A nanobody against a charged helical face of a RidA protein

A helical surface that mixes charged, polar and oily side chains poses an awkward problem for a binder. Its nonpolar patches are worth covering, but the charges and amides beside them need new partners when they lose their water. This was the problem at a site on a RidA family protein from the Bacteroidota/Chlorobiota group, approached here with a nanobody of 125 residues. All the structures and outcomes that follow were predicted by computer, and none was checked by experiment.

The target sequence: MKKIITTEAPIPAGHYSQAICCQGLVFVAGQLPLDPSTGKMIEGDVEAQVRQTIQNVESILLASNSGLDHVLKSTIYIPDISYWPEVNRVYGECFGDHKPARAVIPCGPLHYGAALEMEVIAREAIE

The starting nanobody: QVQLQESGGGLVQAGGSLRLSCAASGRTSSIHIVGWFRKAPGKEREFVAAINLNNGRTYYADSVKGRFAFSRDNAKNTVYLQMNSLKPEDTAVYYCVASRSMVLINPKVSKFDYWGQGTQVTVSS

Predicted complex (target, then binder):
């Protein structure tokens, strides 16, 4: 079991790791649209928050010998179902031709008033 | 490892055009964003332009928007930067850059894992 830490994504503020790697799988903790350099919520609309959140996930994956093109399962939490169309559009732009197994789940309010939180399971790059 | 080879630099009169080329070789499947930075004497490296290879989205610095345009040849792993309406302030060494990231929000130097050797562009008045 390997714990991942990188300064290219927000440093954990609580009792969790950015990711855990085990048996060629990468389990990325739920990411919020925080600016990695300040640790604070970005100012921006839903699109900006989706891009920042996916970038935070990507930074952790790259530190884990992985990448967005190695994501197997993505789970996205949104506090307002009306965000679904824009989340779906921006997510699709970020992932391109790669289509992970995905769930988008309406939930209650997220920390810091975030428009989304995202977690993924990915595989490590094969040697 | 990815190697980037620039070409197409040179001397041109103000108002003229040049086309820069960047050919990538090596483990090119690991790069998803290709772009250009430039460094003029006495200045910091400045972002010029980038293209996301997966979705075709382009990014331009305000100083070049409308004057510079990307095209690409996927079969040759080559991107092109068409530079029109060149000004003396465009004089710089232009570096091809590439990133393993698939997402580009803020095109900082640190987001680009691979750098070419640079090609000189000189725009005379």
């Amino acid at each position: 079991m390997k714990k991942i830490i990188t300064t290219e994504a927000p440093i954990p503020a609580g009792h969790y790791s950015q990711a855990i790697c085990c048996q060629g799988l990468v389990f990325v903790a739920g990411q919020l649209p925080l600016d990695p350099s300040t640790g604070k919520m970005i100012e921006g609309d839903v699109e900006a928050q989706v891009r920042q959140t996916i970038q935070n996930v990507e930074s952790i994956l790259l530190a884990s010998n992985s990448g967005l093109d190695h994501v197997l399962k993505s789970t996205i939490y949104i506090p307002d179902i009306s965000y679904w169309p824009e989340v779906n559009r921006v997510y699709g732009e970020c992932f391109g031709d790669h289509k992970p197994a995905r769930a988008v789940i309406p939930c209650g309010p997220l920390h810091y008033g975030a428009a989304l939180e995202m977690e993924v399971i990915a595989r490590e790059a094969i040697e | 490892q990815v190697q980037l080879q620039e070409s197409g630099g040179g001397l041109v009169q103000a108002g003229g055009s040049l086309r820069l080329s960047c050919a990538a070789s090596g483990r090119t499947s690991s790069i998803h964003i290709v772009g250009w930075f430039r460094k003029a004497p006495g200045k910091e490296r400045e972002f010029v332009a980038a293209i996301n290879l997966n979705n075709g989205r382009t990014y331009y610095a305000d100083s070049v928007k409308g004057r510079f345009a990307f095209s690409r040849d996927n079969a040759k792993n080559t991107v092109y930067l068409q530079m029109n309406s060149l000004k003396p302030e465009d004089t710089a060494v232009y570096y091809c850059v590439a990133s393993r990231s698939m997402v580009l929000i803020n095109p900082k130097v640190s987001k680009f894992d691979y750098w070419g050797q640079g090609t000189q562009v000189t725009v005379s008045s």

Residues are numbered sequentially along each chain, without an antibody numbering scheme. At the start, the nanobody's CDR3 loop lay against the target's helix running through Arg51, Gln55, Glu58 and Leu62, and reached its Leu68, Asp69 and Cys94. CDR2 met the target's Glu93. Each round mutated the best nanobody so far, called the parent. Mutated residues always belong to the nanobody, and the partners named for them belong to the target.

Round 1 changed Ser101 to Glu and Lys111 to Arg, both in CDR3. The serine had hydrogen-bonded to Glu58, while the lysine only grazed Gln55 and Ser59. Computed binding went down, and the parent was kept. The variant had no reliable docked structure from which to read contacts, although a new carboxylate beside the target's Glu58 would be expected to repel it.

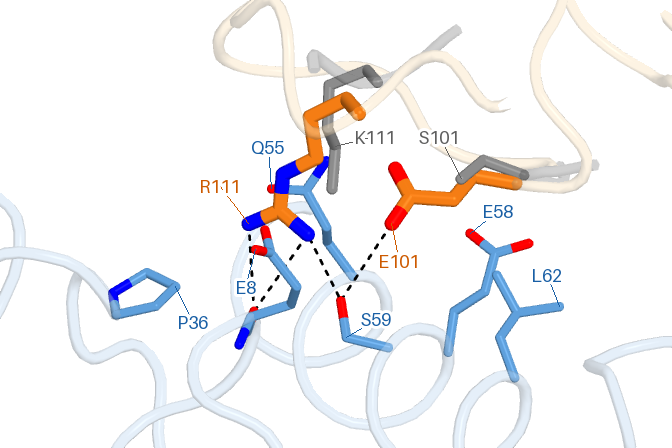
Ser101 to Glu and Lys111 to Arg near the target's Gln55, Glu58 and Ser59, with old side chains in gray, new ones in orange and target residues in blue. The close-ups each come from a single predicted structure, whose polar contacts are dashed; the description keeps to bonds found in a majority of the models.

In round 2, the mutations were Asn55 to Arg and Arg57 to Gly in CDR2, and Arg100 to Gln in CDR3. Asn55 had hydrogen-bonded to the backbone of Glu93, Arg57 had formed a salt bridge with Glu93 while lying near the like-charged Arg51, and Arg100 had rested on Leu62. The variant was inferior by the score and was dropped. Its placement was uncertain, but glycine could not have kept the salt bridge, which may have been part of the cost.

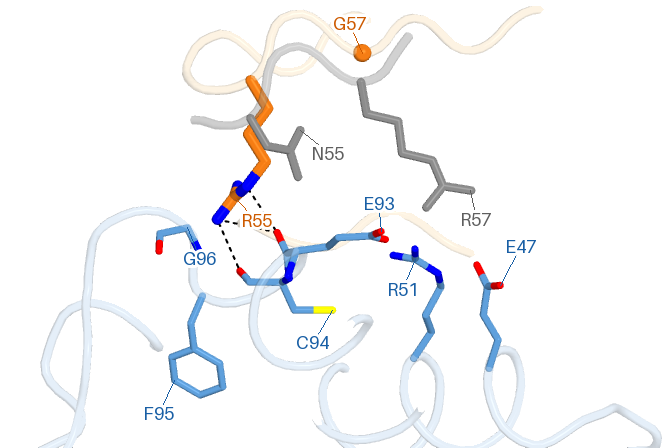
Asn55 to Arg and Arg57 to Gly, with the target's Glu47, Arg51 and Glu93.

Round 3 rewrote much of CDR3: Arg100 to Leu, Ser101 to Arg, Met102 to Asn and Ile105 to Trp. Besides the contacts of the first two with Leu62 and Glu58, this involved Met102, which lay against Leu68, Asp69 and Phe95 and bonded to Glu58 through its backbone, and Ile105, which covered Arg51, Gln52 and Gln55. Computed binding fell steeply, so the parent stayed. No convincing complex emerged, and the loss could not be assigned to any one mutation.

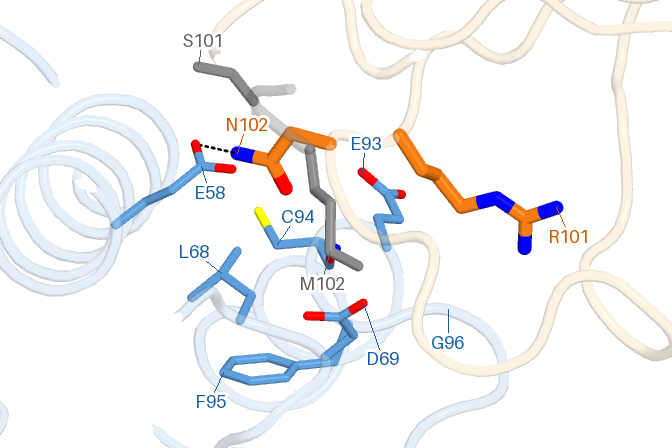
Ser101 to Arg and Met102 to Asn, with the target's Glu58, Leu68, Asp69 and Phe95.

Round 4 combined Met102 to Phe, Val103 to Ala, Ile105 to Trp and Lys111 to Ser. Val103 had sat against Gln55 and Cys94, between the patches covered by Met102 and Ile105, while Lys111 made only glancing contact. By the score, the result was inferior to the parent and went no further. The docking was unresolved. Alanine may have left a gap where valine had been, and the two aromatic rings may have fitted poorly.

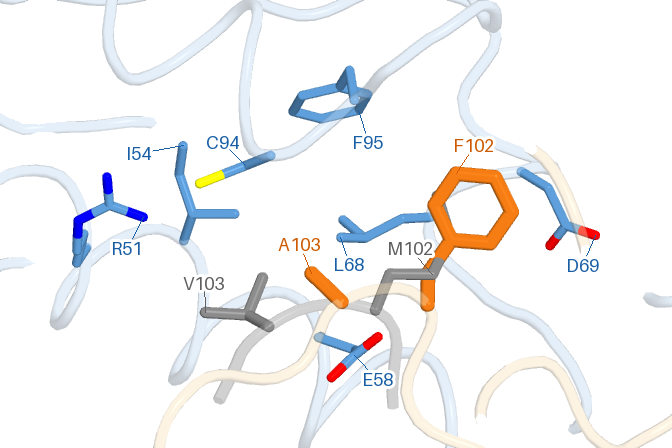
Met102 to Phe and Val103 to Ala, with the target's Glu58, Leu68, Cys94 and Phe95.

Round 5 paired Arg57 to Tyr, at the salt bridge to Glu93, with Ile105 to Thr, over Arg51, Gln52 and Gln55. The parent was retained because computed binding declined. The model could not place this variant securely. Tyrosine lacks arginine's charge and threonine offers less nonpolar surface than isoleucine, so either could have been responsible.

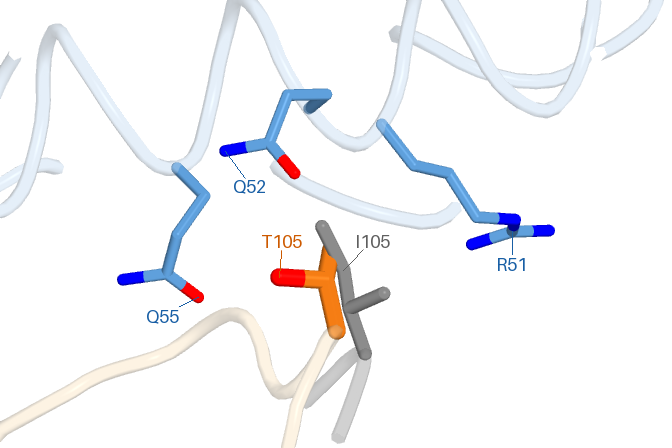
Ile105 to Thr, with the target's Arg51, Gln52 and Gln55.

In round 6, Asn55 to Asp altered the residue bonded to the backbone of Glu93, and Met102 to Ser altered the one reaching Leu68, Asp69 and Phe95. This pair proved inferior by the score and was discarded. With no dependable structure, the reasons remained conjecture: aspartate would bring negative charge close to a glutamate, and serine was probably too short to reach Leu68.

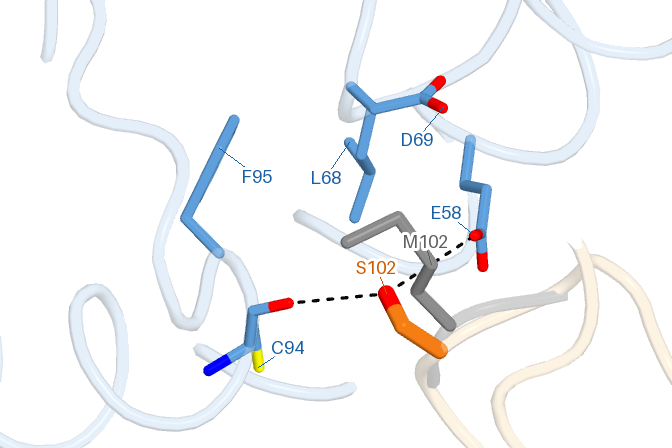
Met102 to Ser, with the target's Glu58, Leu68, Asp69 and Phe95.

Round 7 introduced Ser101 to Tyr, Val103 to Ser, Ile105 to Ser and Lys111 to His. The original residues had supplied a hydrogen bond to Glu58, packing from Arg51 across to Cys94, and a light touch on Ser59. Computed binding went down, leaving the parent in place. The variant found no well-defined position, perhaps because two serines stripped the loop of much of its nonpolar contact surface.

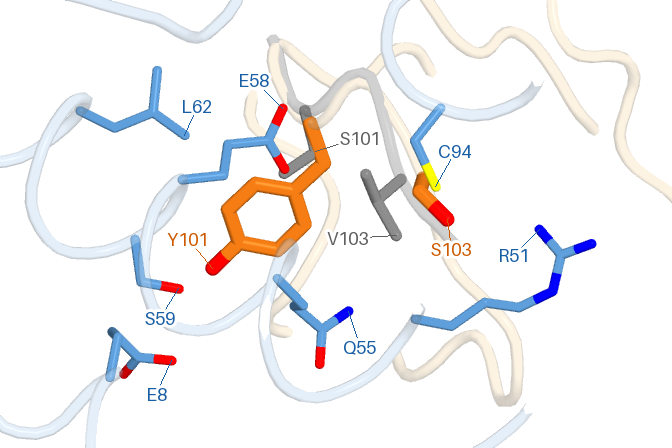
Ser101 to Tyr and Val103 to Ser, overlaid on the parent's pose, with the target's Gln55, Glu58, Leu62 and Cys94.

Round 8 tried Met102 to Leu, Ile105 to Phe, Lys111 to Ser and Phe112 to Tyr. The first two sites packed around Leu68 and Gln55 respectively, Lys111 brushed the helix, and Phe112 had no consistent partner. The variant was far inferior by the score and was set aside. Its binding mode could not be established, but retaining oily side chains at 102 and 105 had not been enough in this combination.

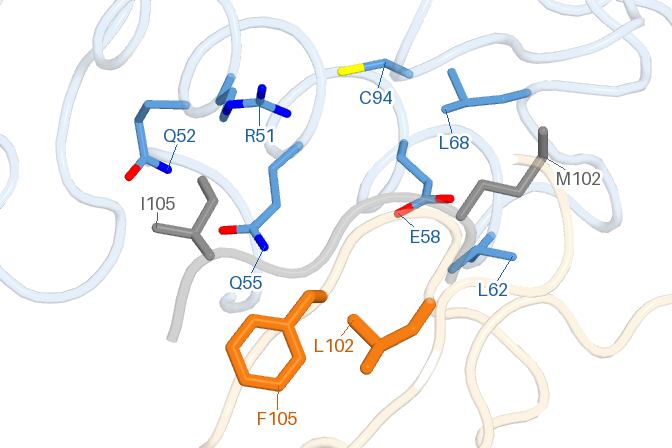
Met102 to Leu and Ile105 to Phe, superimposed on the parent's pose, with the target's Arg51, Gln55, Glu58 and Leu68.

Round 9 made His32 to Leu in CDR1, together with Ser101 to Phe, Val103 to Gln and Ile105 to Phe. His32 had only skimmed Asp69, whereas the others met Glu58, Cys94 and the stretch from Arg51 to Gln55. Computed binding dropped, and the starting design remained the parent. No trustworthy arrangement was found, though three larger side chains could have crowded the loop against the helix.

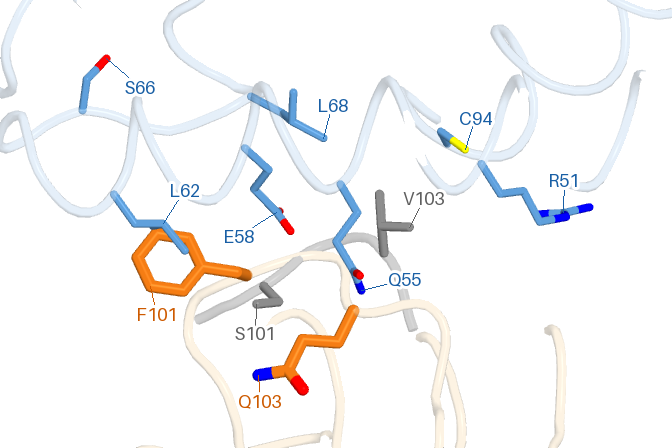
Ser101 to Phe and Val103 to Gln, placed on the parent's pose, with the target's Gln55, Glu58, Leu62 and Cys94.

Round 10 brought together Ser101 to Met, Met102 to Arg and Lys111 to Arg. The old residues were the hydrogen-bonding partner of Glu58, the cover for Leu68, Asp69 and Phe95, and the lysine skirting Gln55 and Ser59. Computed binding rose sharply, and this variant became the parent.

Met101 now lay across Glu58 and Leu62. Arg102 kept the backbone bond to Glu58 and the packing on Leu68, adding a salt bridge with Asp69 and a hydrogen bond to the backbone of Phe95. Arg111 paired with the charge and backbone of Glu8, hydrogen-bonded to Ser59 and leaned on Gln55. Elsewhere, Val103 gained contact with Arg51, while Asn55 lost its bond to Glu93. Long, flexible side chains probably suited this surface by covering carbon while reaching polar partners. Credit belonged to the set, and Arg111 had not sufficed alongside Glu101 in round 1.

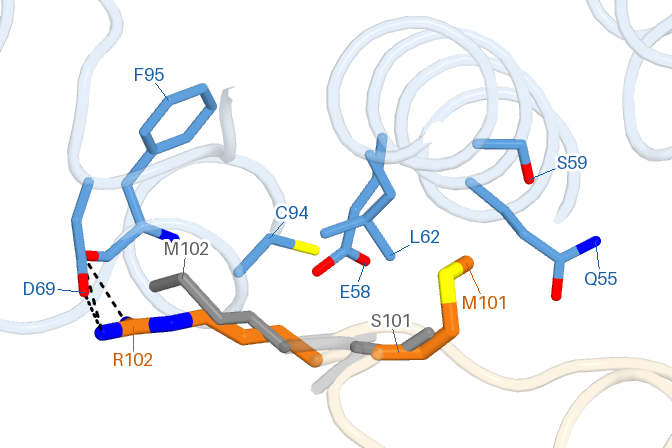
Ser101 to Met and Met102 to Arg, with the target's Glu58, Leu62, Asp69 and Phe95.

Round 11 changed Ile105 to Val and Val109 to Glu. In the parent, Ile105 packed against Arg51, Gln52 and Gln55 and made a backbone hydrogen bond to Gln55, while Val109 had no regular partner. The variant was superior by the score, and both mutations were carried forward. Val105 kept the same contacts and Glu109 made no lasting ones, so the contacts did not explain the gain. They did show that a smaller branched hydrocarbon could fill this position.

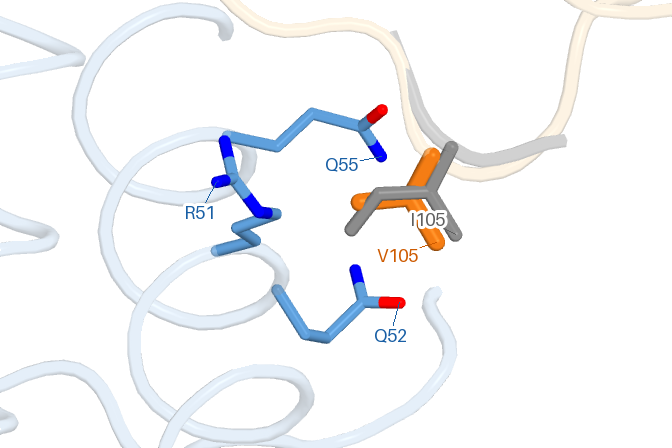
Ile105 to Val, with the target's Arg51, Gln52 and Gln55.

Round 12 comprised Ser30 to Ile in CDR1, and Arg102 to His, Asn106 to Lys and Ser110 to Thr in CDR3. Ser30 had no stable contact, Arg102 linked Glu58, Leu68, Asp69 and Phe95, Asn106 grazed Asp35 and Gln55, and Ser110 hydrogen-bonded to Glu8. Computed binding went up, and all four entered the parent.

His102 gave up the salt bridge and the bond to Phe95, but hydrogen-bonded to both Glu58 and Asp69, packed against Glu58 and Leu68, and retained the backbone bond. Thr110 still bonded to Glu8, Lys106 only brushed Gln55, and Ile30 remained unengaged. Met101 also gained contact with Gln55. A compact ring bridging two carboxylates was a plausible source of the gain, though it was not tested alone.

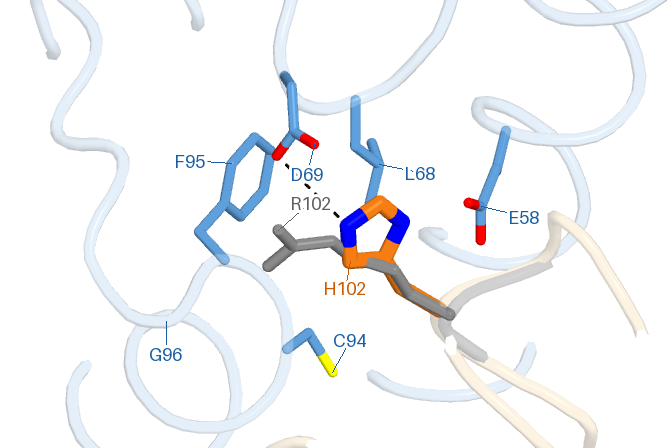
Arg102 to His, with the target's Glu58, Leu68, Asp69 and Phe95.

In round 13, Arg57 to Tyr was combined with Leu104 to Asn. By now Arg57 formed its salt bridge with Glu47 and lay against Arg51 despite their like charges, while Leu104 scarcely met Gln55. Computed binding went down a long way, and the parent stood. The complex was too uncertain to interpret. Loss of the salt bridge was a reasonable suspect, as in the earlier replacements of Arg57, but Leu104 might also have supported the loop.

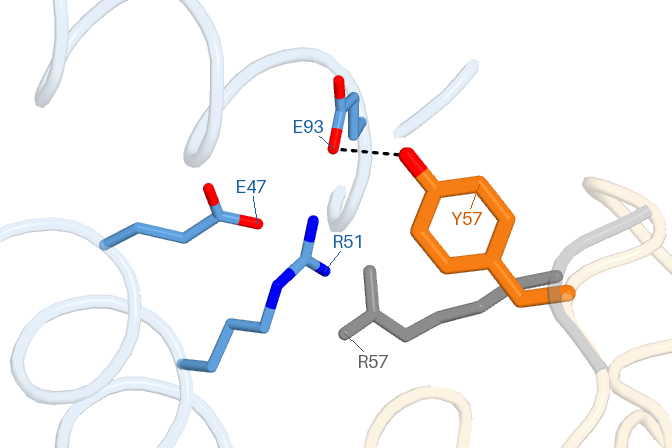
Arg57 to Tyr, with the target's Glu47, Arg51 and Glu93.

Round 14 made Val103 to Ile and Leu104 to Pro. Val103 was in contact with Arg51, Gln55 and Cys94 and bonded to Glu58 through its backbone, whereas its neighbor was only just within reach of Gln55. Far inferior by the score, the variant was not kept. It had no credible docked position. Proline may have distorted a stretch whose backbone bonded to the target, or isoleucine may have been too large.

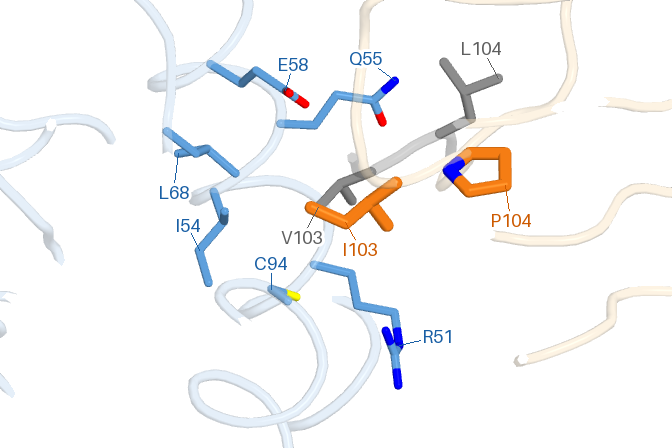
Val103 to Ile and Leu104 to Pro, with the target's Arg51, Gln55, Glu58 and Cys94.

Round 15 joined Arg27 to Ser, at a CDR1 site with no persistent contact, to Val103 to Glu, amid Arg51, Gln55, Glu58 and Cys94. There was a large fall in computed binding, and the parent was unchanged. Glu103 formed a salt bridge with Arg51 and still touched it and Cys94, but the packing on Gln55 and the backbone bond to Glu58 disappeared, as did the bridge from Arg57 to Glu47. The new ion pair apparently could not repay the cost of putting a charge in a snug site near Glu58.

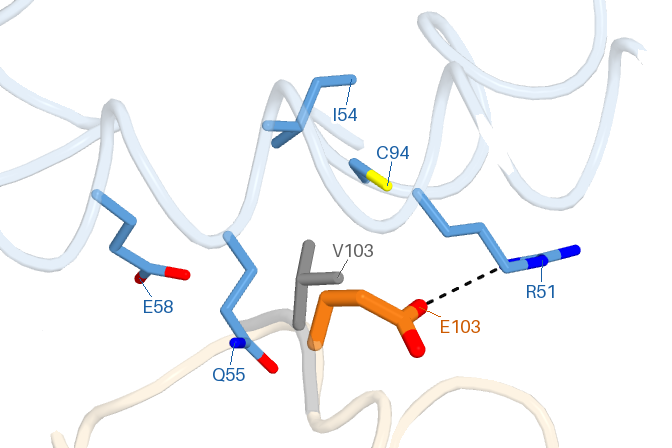
Val103 to Glu, with the target's Arg51, Gln55, Glu58 and Cys94.

Round 16 changed His102 to Asn and Thr110 to Tyr. The histidine had joined Glu58 to Asp69 while covering Leu68, and the threonine had hydrogen-bonded to Glu8. The score placed this variant far below the parent, which was kept. The nanobody shifted, Asn102 retained only the backbone bond to Glu58, and Tyr110 found no steady partner. Val105 also lost its packing on Gln55, and Arg111 lost its salt bridge and backbone bond to Glu8. Weakening two separate anchors together probably let the loop slip.

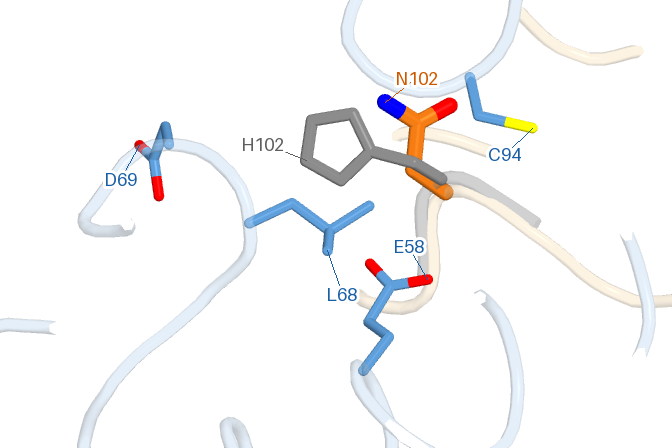
His102 to Asn, with the target's Glu58, Leu68 and Asp69.

The best design was therefore the one from round 12, far superior to the start by the score and with a confidently modelled interface. It carried Ser30 to Ile, Ser101 to Met, Met102 to His, Ile105 to Val, Asn106 to Lys, Val109 to Glu, Ser110 to Thr and Lys111 to Arg.

Its sequence: QVQLQESGGGLVQAGGSLRLSCAASGRTSIIHIVGWFRKAPGKEREFVAAINLNNGRTYYADSVKGRFAFSRDNAKNTVYLQMNSLKPEDTAVYYCVASRMHVLVKPKETRFDYWGQGTQVTVSS

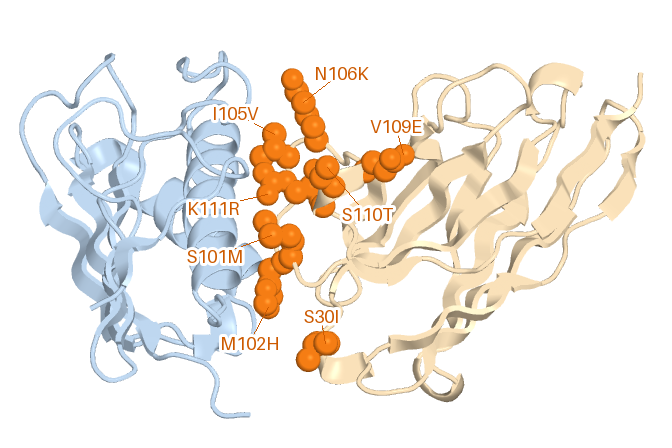
The whole final complex, with the target in pale blue, the nanobody in pale orange and side chains that differ from the start as orange spheres.

The predictions favored a CDR3 that laid modest nonpolar side chains along the target's helix and met the surrounding acids with hydrogen-bond donors and positive charge. In the nanobody, this meant a flexible methionine at 101 over Gln55, Glu58 and Leu62, with Arg100 also resting on Leu62. Position 102 did best with a side chain able to cover Leu68 and bond to Asp69, either histidine or arginine. Valine suited 103 and 105, where the backbone also bonded to Glu58 and Gln55. The target's Glu8 was held by Lys108, a small hydroxyl side chain at 110 and arginine at 111, while Arg57 in CDR2 paired with Glu47.

The predictions disfavored variants with acids at 101 or 103, aromatic rings at 101 or 105, small polar residues at 102, 103 or 105, tyrosine at 110, or replacements for Arg57 or Leu104. Since every mutation came with others, these preferences are best read as patterns across combinations.